The target is an MmcQ/YjbR family DNA-binding protein from the Terrabacteria group.

Target sequence: MNLDDVRQIVRSLPETEEILTWGTDVTFRVRGKIFAIGGDGSDRLSVKATPETQADLIDMDPETFARSAYVGRFGWVTVALDRVEPAQLQALLGEAWRRTAPRRVAAAVAGAEDVRR

Starting minibinder sequence: HSGEEVIIRAKAEKGNLERLLKAIEILLKEGILIKEIIVEGKDRRAVVRVDNEKGTFTFIIIRKDGTTEKIPNLTEEEMLMYLAKFFKKELENQ

Predicted structure:
């Protein structure tokens, strides 16, 4: 996968935006709050998760997942985009969005998914 | 500005990023409120202003010519990422 694949997933998530920050950093945000960051060279993505999820991912696949520098203690995981499976990346981004989005926004999506329409 | 709020200062030098991050962690764990974090670079400085009531951070770059860039309403995680990016760029200039 690559950064364009990340963009496609994020565009499917409600109320998201992509903001270029600090020159070449691409930040993905929901209502202004960052849940994923792409850096120089678009082959890596830092995604907000939990310390438990981070540890599990690294334990299962340390070549694809690493503890993010400086903020890893908050559960951020760095993903090698060229190694990650599409379904895994989609799940990580969806969960990062859900945990970061305002409750009203996240609840509206969850309610829509529960209603079979 | 008095009370139980502290200002943390560091120079953007080798080894100081880890020391700074450790100091922030210790202060937050002890319940000590941080008012500002100031990192001095060669030709610019970073100032993190803390809103302890909202639990948000404002990241400010102040250049030698007085121009500024300001990013408000950051989470702690976002603030630390911006602070680390500032440090790394300043070390590359040394």
């Amino acid at each position: 996968m690559n950064l364009d694949d990340v963009r496609q997933i994020v565009r499917s998530l409600p109320e998201t935006e992509e903001i270029l920050t600090w020159g070449t950093d691409v930040t993905f945000r929901v209502r202004g709050k960052i849940f994923a960051i792409g850096g120089d060279g678009s082959d890596r993505l830092s995604v907000k998760a939990t310390p438990e999820t981070q540890a599990d991912l690294i334990d299962m696949d340390p070549e694809t997942f690493a503890r993010s520098a400086y903020v890893g203690r908050f559960g951020w995981v760095t993903v090698a985009l060229d190694r990650v499976e599409p379904a895994q990346l989609q799940a990580l981004l969806g969960e990062a969005w859900r945990r970061t989005a305002p409750r009203r926004v996240a609840a509206a999506v969850a309610g829509a998914e529960d209603v079979r329409r | 500005h008095s009370g139980e709020e502290v200002i943390i200062r560091a120079k953007a030098e080798k080894g100081n990023l880890e020391r700074l991050l450790k100091a922030i962690e210790i202060l937050l764990k002890e319940g000590i409120l941080i008012k500002e974090i100031i990192v001095e670079g060669k030709d610019r400085r970073a100032v993190v202003r803390v809103d302890n009531e909202k639990g948000t951070f404002t990241f400010i770059i102040i250049r030698k010519d007085g121009t500024t860039e300001k990013i408000p309403n950051l989470t702690e995680e976002e603030m630390l990422m911006y602070l680390a990016k500032f440090f790394k760029k300043e070390l590359e200039n040394q």

Every structure and binding outcome described here is a computational prediction, and none has been measured.

The first variant carries Y82L, in the binder's second helix, and its predicted affinity stands about level with that of the starting design. Neither version settles into a reliable position on the target, so there are no contacts to compare, and the tie says little about tyrosine versus leucine. The starting design remains the parent, the best design so far and the one that receives the next mutation.

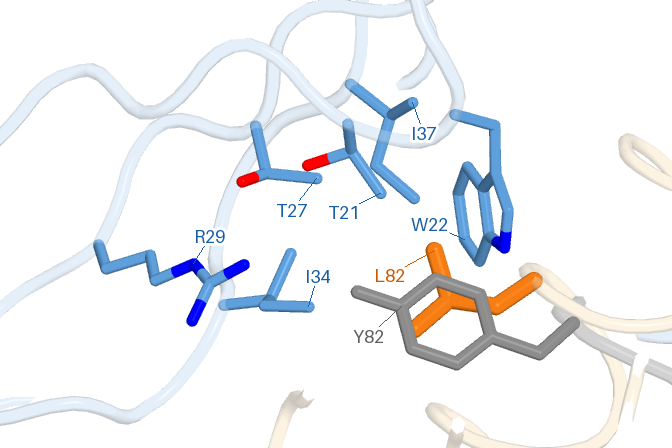
Y82L, with the old side chain in gray, the new one in orange, and target residues including Trp22, Arg29 and Ile34 in blue. Throughout, dashed lines are the polar contacts of just the one model drawn; the text goes by what most predictions agree on, which may be fewer bonds.

Following E78W, also in helix 2, the binder is predicted to bind more weakly than the parent. A bulky aromatic ring replaces a negative charge, but the binder's placement is still too uncertain for contacts to explain the loss. The mutation is dropped.

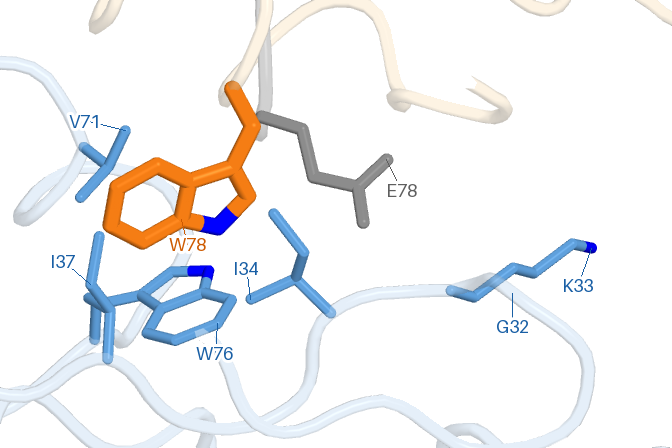
E78W, shown with target residues including Lys33, Ile34 and Trp76.

Upon E77D, one residue earlier, the complex is predicted to form far more readily. The binder now has a defined position, with its Asp77 forming a salt bridge to target Lys48, hydrogen bonding to target Trp76 and resting against target Val71 and Phe74. Aspartate has glutamate's charge but is one methylene shorter, which suggests that this site needs its carboxylate close to the helix. This variant becomes the parent.

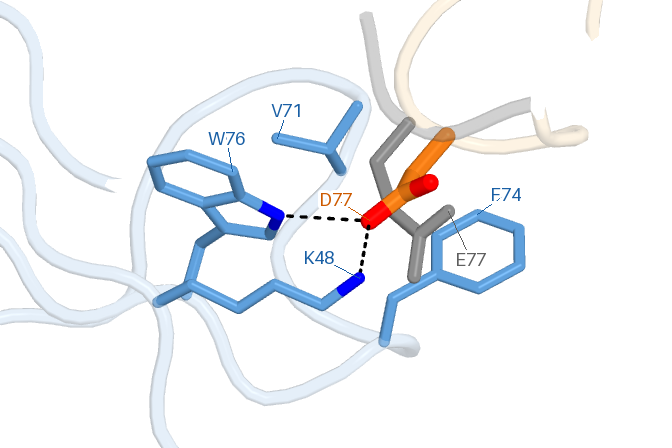
E77D among target Lys48, Val71, Phe74 and Trp76.

The L28E variant's computed binding far outperforms the parent's. Leu28, in the binder's first helix, has no lasting contact with the target, whereas Glu28 forms a salt bridge with target Arg73. Binder Glu25 stops touching that arginine, but the new charge pair apparently more than compensates. L28E is carried forward.

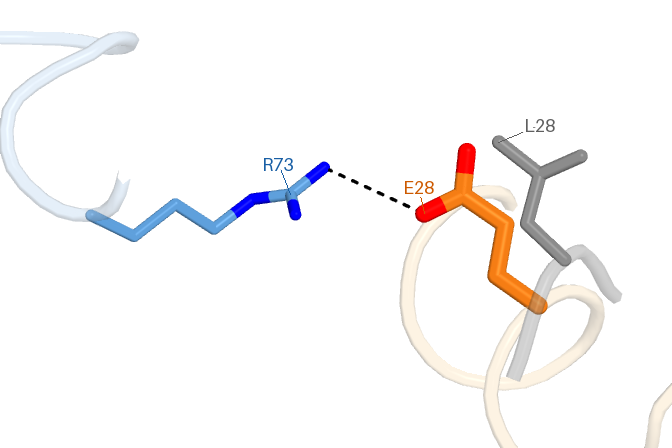
L28E beside target Arg73.

M81I, in helix 2, is expected to strongly disfavor complex formation. The binder's Met81 lies among target Trp22, Ile37, Val71 and Trp76, and isoleucine keeps only Ile37 and Trp76. Binder Phe59 and Ile61 pick up target Trp22, and binder Leu80 picks up target Val71, without rescuing the result. A short, beta-branched side chain probably fills this broad hydrophobic patch less well than a long one. Met81 stays.

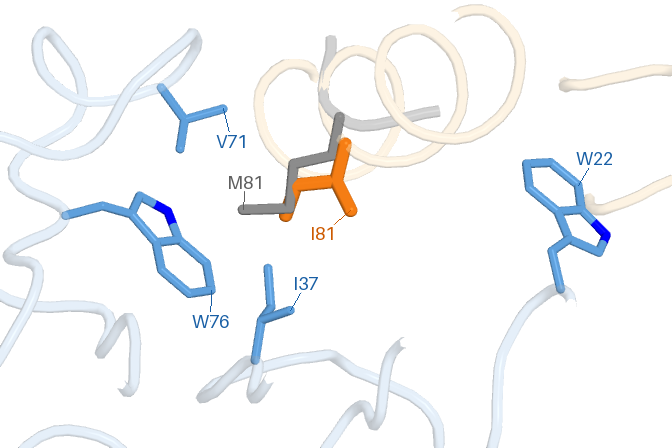
M81I with target Trp22, Ile37, Val71 and Trp76.

Predicted affinity after A10V/E28K stands far below that of the parent, and both mutations are discarded. Binder position 10, in the first strand, makes no persistent target contact as either residue. At binder position 28, lysine loses the salt bridge to target Arg73, whose positive charge it now shares. That reversal is the likelier cause, although an effect of Val10 on the binder's fold cannot be excluded.

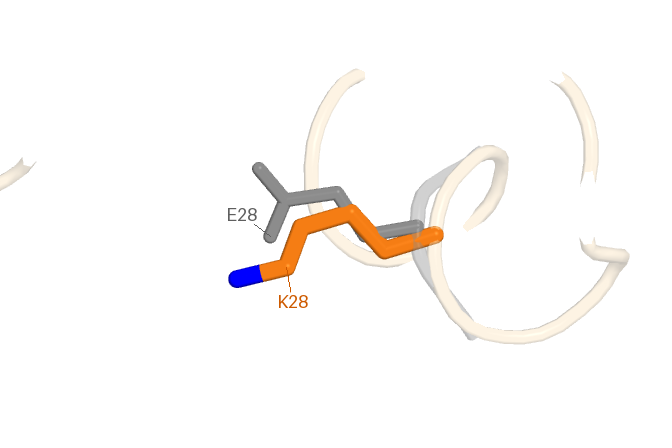
E28K, with the old binder laid onto the new pose and no target residue near enough to draw.

Following K11N/L80V, the binder is modelled as binding more strongly. Its position 11, in strand 1, stays out of the interface. In helix 2, Leu80 touches only target Phe74, while the smaller Val80 nestles against target Tyr70, Val71 and Phe74. Binder Glu18 gains a hydrogen bond and packing with target Tyr70, and binder Glu25 returns to target Arg73. Meanwhile, binder Asp77 leaves target Val71, and binder Tyr82 loses a hydrogen bond to target Arg29. Valine may let the helices seat better, but neither mutation is tested alone. Both pass into the new parent.

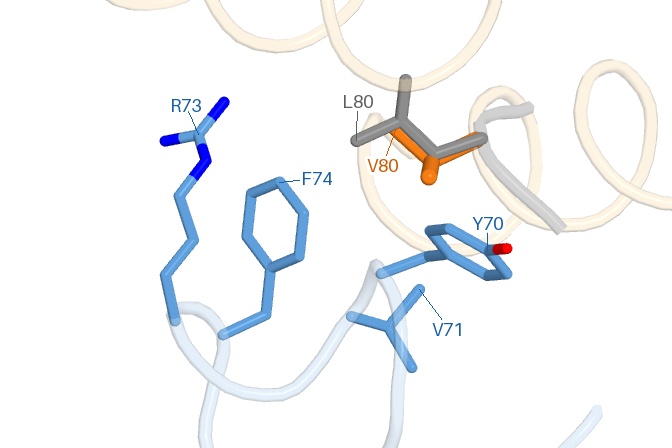
L80V with target Tyr70, Val71, Arg73 and Phe74.

The M81W variant's predicted binding roughly parallels the parent's. Tryptophan keeps methionine's contact with target Ile37 but trades target Trp22, Val71 and Trp76 for Thr21, Asp25, Thr27 and Ile34. Binder Phe59 and Ile61 reach target Trp22, binder Tyr82 regains its hydrogen bond to target Arg29, and binder Glu18 leaves target Tyr70. Unlike isoleucine, the large ring seems to find enough new surface to offset what it gives up. With no clear gain, the parent keeps Met81.

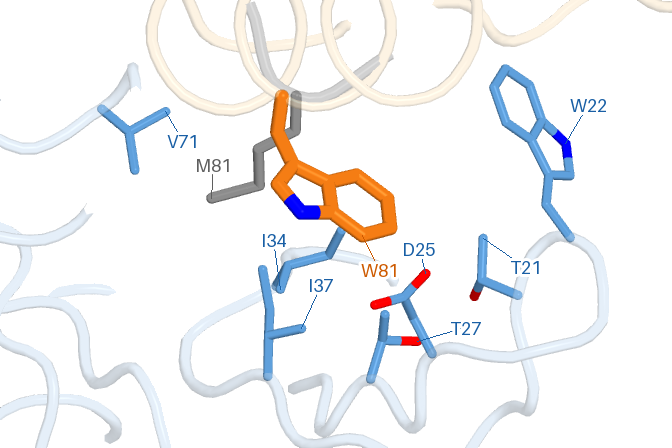
M81W amid target residues including Thr21, Trp22, Asp25, Ile34 and Ile37.

G3K/L74V is predicted to strongly disfavor complex formation and is not kept. Both positions lie in binder loops. Residue 3 has no stable target contact before or after, and residue 74 only grazes target Lys33 in either form. The losses appear elsewhere, as binder Glu78 gives up its salt bridge to target Lys33 and binder Met81 separates from target Trp22. A change in loop shape might shift helix 2, but either mutation could be responsible.

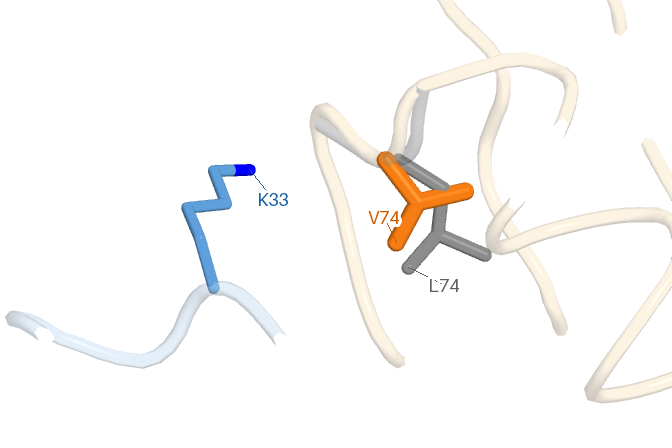
L74V near target Lys33.

Computed affinity after E76K falls far below the parent's. In helix 2, the binder's Glu76 pairs with target Arg73 and lies against target Phe74. With lysine there, the binder can no longer be placed reliably. A positive charge facing the arginine plausibly turns attraction into repulsion, and Glu76 is retained.

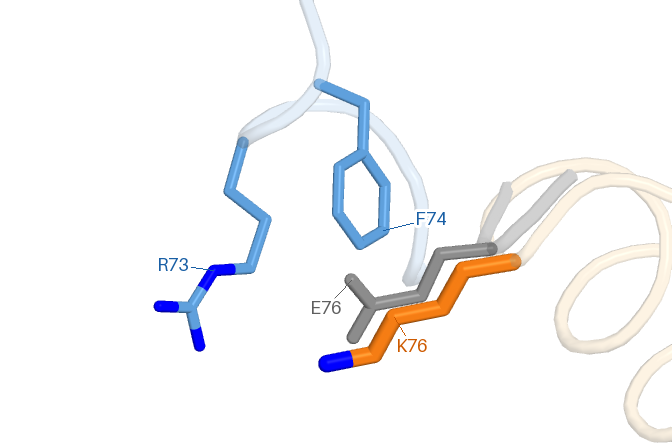
E76K with target Arg73 and Phe74.

Following K85Y, farther along helix 2, the binder is expected to bind much more weakly. Its Lys85 both leans on target Trp22 and forms a salt bridge with target Asp25. Tyrosine touches both and adds target Ile37, but cannot supply the charge. Despite some new packing nearby, the binder's first helix also loses its links to target Arg73 and its hydrogen bond to target Tyr70, suggesting that the ring shifts the whole binder. The parent is unchanged.

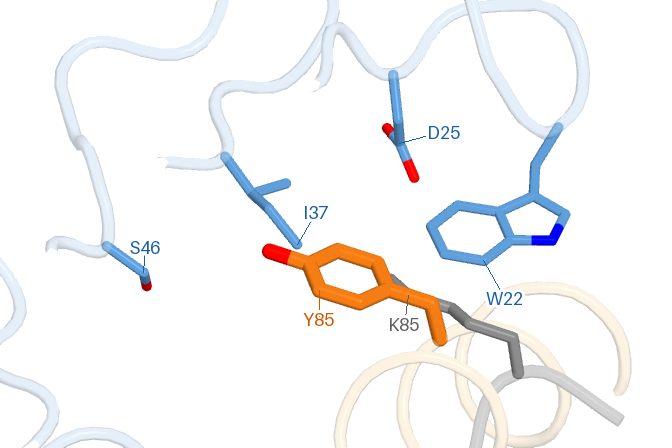
K85Y with target Trp22, Asp25, Ile37 and Ser46.

Upon E78Y, the modelled complex forms far less readily. The binder's Glu78 makes a salt bridge with target Lys33 and a hydrogen bond to the backbone of target Ile34. Tyr78 keeps a bond to that backbone, presses against target Ile34 and Trp76, and hydrogen bonds to target Lys48. However, target Lys33 loses both the salt bridge and its backbone hydrogen bond with binder Asn73. These losses appear to outweigh the added contacts, and the variant is set aside.

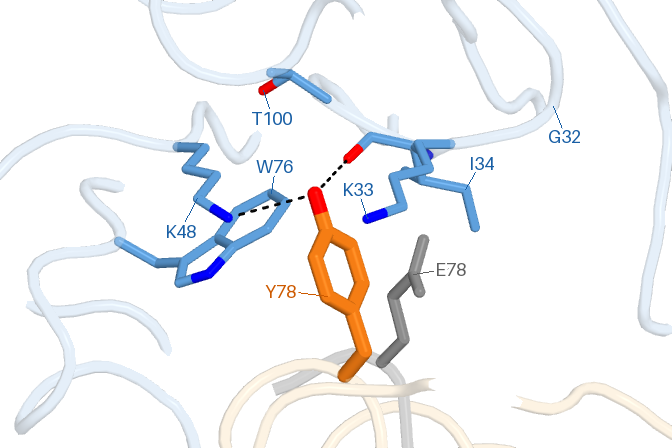
E78Y with target residues including Lys33, Ile34, Lys48 and Trp76.

The E28D variant underperforms the parent in predicted binding. Its Asp28 keeps the negative charge but loses the salt bridge to target Arg73, probably because it cannot reach. The same shortening that helps at binder position 77 hurts here, so the two acids are not interchangeable. Glu28 stays.

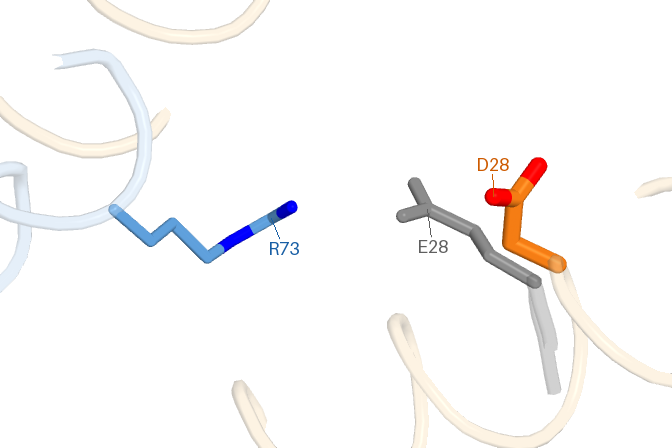
E28D shown with target Arg73.

E18K, in helix 1, is predicted to leave complex formation essentially unaffected. The binder's Lys18 loses glutamate's hydrogen bond to target Tyr70 but still lies against that residue. Both side chains offer a run of methylene groups, so the result suggests that neither the charge nor the hydrogen bond matters much here. The parent keeps Glu18.

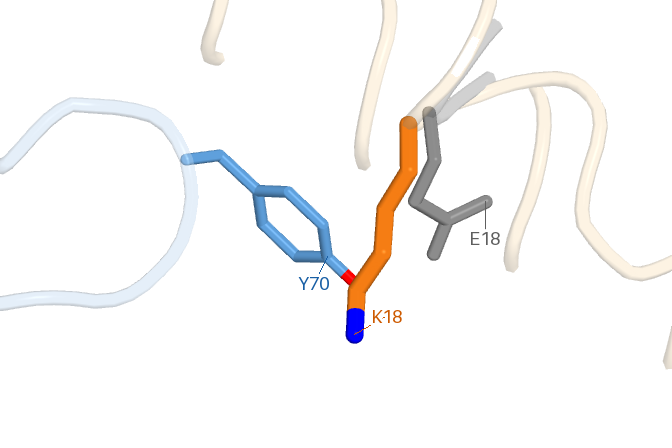
E18K next to target Tyr70.

Modelled affinity after V80G stands far below that of the parent. The binder's Val80 fits against target Tyr70, Val71 and Phe74, and with glycine no dependable arrangement of the complex emerges. Glycine leaves no side chain to cover this hydrophobic patch and also tends to destabilize helices, so either effect could contribute. Val80 is retained.

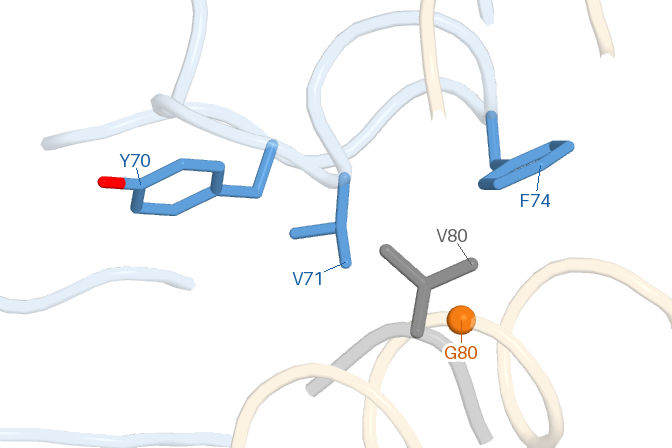
V80G with target Tyr70, Val71 and Phe74.

Following E76R/A84I, the binder is predicted to bind far more weakly, and it has no well-defined position on the target. Arginine removes the acid that pairs with target Arg73, while isoleucine adds bulk where binder Ala84, in helix 2, meets target Tyr70. Given E76K, the charge reversal could be enough to explain the result, leaving the effect of A84I unknown. Neither is carried forward.

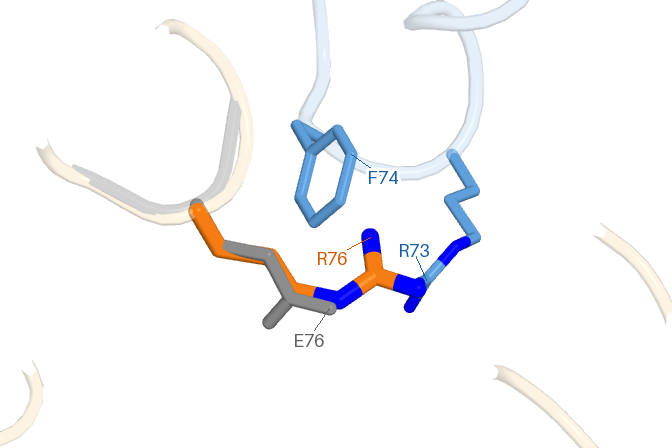
E76R with target Arg73 and Phe74, the variant laid onto the parent's pose.

Upon E78I, the complex is expected to form much less readily. The binder's Ile78 makes hydrophobic contact with target Ile34 and Trp76, but lacks glutamate's salt bridge to target Lys33 and its bond to the Ile34 backbone. Binder Asn73 again loses its hydrogen bond to target Lys33, and binder Met81 leaves target Trp22. As with tyrosine, extra packing seems a poor substitute for the polar network. Glu78 stays.

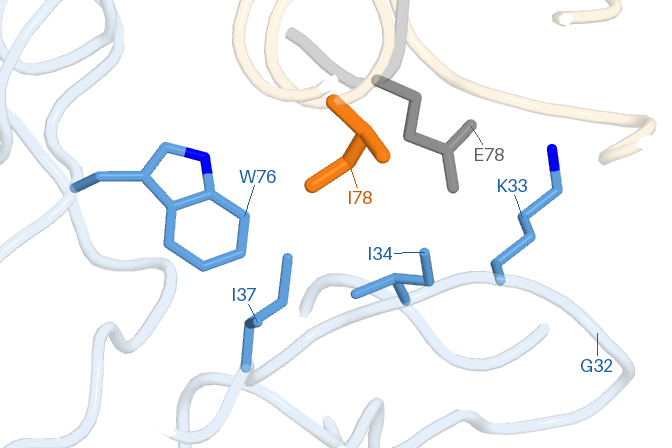
E78I with target residues including Lys33, Ile34 and Trp76.

The K85I variant's computed binding underperforms the parent's. Isoleucine contacts target Thr21, Trp22, Asp25 and Ile37, but puts a nonpolar group where lysine balances the aspartate's charge. Contacts also shift elsewhere: binder Glu25 gains a salt bridge to target Arg73, for instance, while binder Glu78 loses its bond to the backbone of target Ile34. Both replacements for Lys85 remove its salt bridge, which points to that as a shared cost. The lysine is kept.

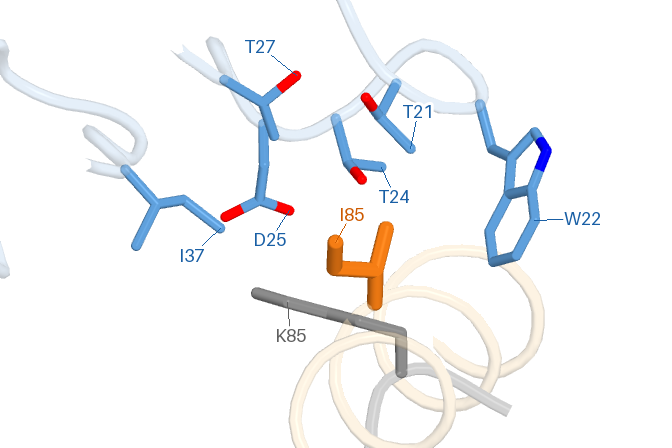
K85I with target residues including Thr21, Trp22, Asp25 and Ile37.

E78K is predicted to strongly disfavor complex formation and is also dropped. The binder's Lys78 still hydrogen bonds to the backbone of target Ile34 and lies against target Ile34 and Trp76. It cannot form a salt bridge with target Lys33, however, and binder Asn73 again loses its bond to that residue. Aromatic, aliphatic and basic replacements all fare worse than glutamate, implying that the negative charge is what this position needs.

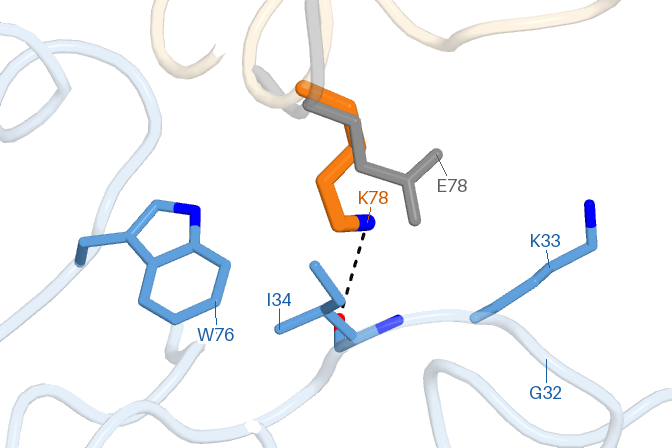
E78K with target Gly32, Lys33, Ile34 and Trp76.

The best design overall is K11N/L28E/E77D/L80V, which has a well-defined modelled interface and is predicted to bind far better than the starting design.

Final sequence: HSGEEVIIRANAEKGNLERLLKAIEILEKEGILIKEIIVEGKDRRAVVRVDNEKGTFTFIIIRKDGTTEKIPNLTEDEMVMYLAKFFKKELENQ

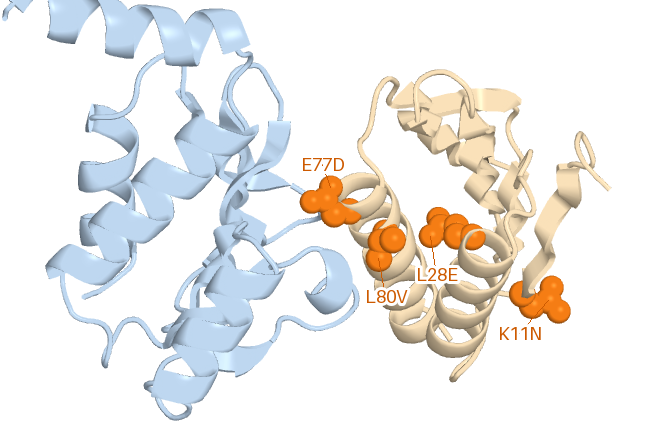
The whole final complex, with the target in pale blue, the binder in pale orange, and side chains that differ from the start as orange spheres.

For this target, the predictions favor a binder whose second helix combines hydrophobic packing with precisely placed charges. Binder Glu76, Asp77, Glu78 and Lys85 pair with target Arg73, Lys48, Lys33 and Asp25, respectively, while binder Glu28 reaches Arg73 from the first helix. Length matters along with charge, with the shorter acid preferred at position 77 and the longer at 28.

For packing, the models favor a compact hydrophobic residue such as valine at binder position 80, facing target Tyr70, Val71 and Phe74, although its advantage over leucine is seen only alongside K11N. Binder position 81 suits a side chain with reach, either methionine or tryptophan. Binder Leu17, Glu18, Leu21 and Ala84 gather around target Tyr70, and position 18 accepts lysine about as well as glutamate.

The predictions argue against reversing the charge at binder positions 28, 76 or 78, placing glycine at 80 or isoleucine at 81, and trading the salt bridges at 78 or 85 for extra hydrophobic contact.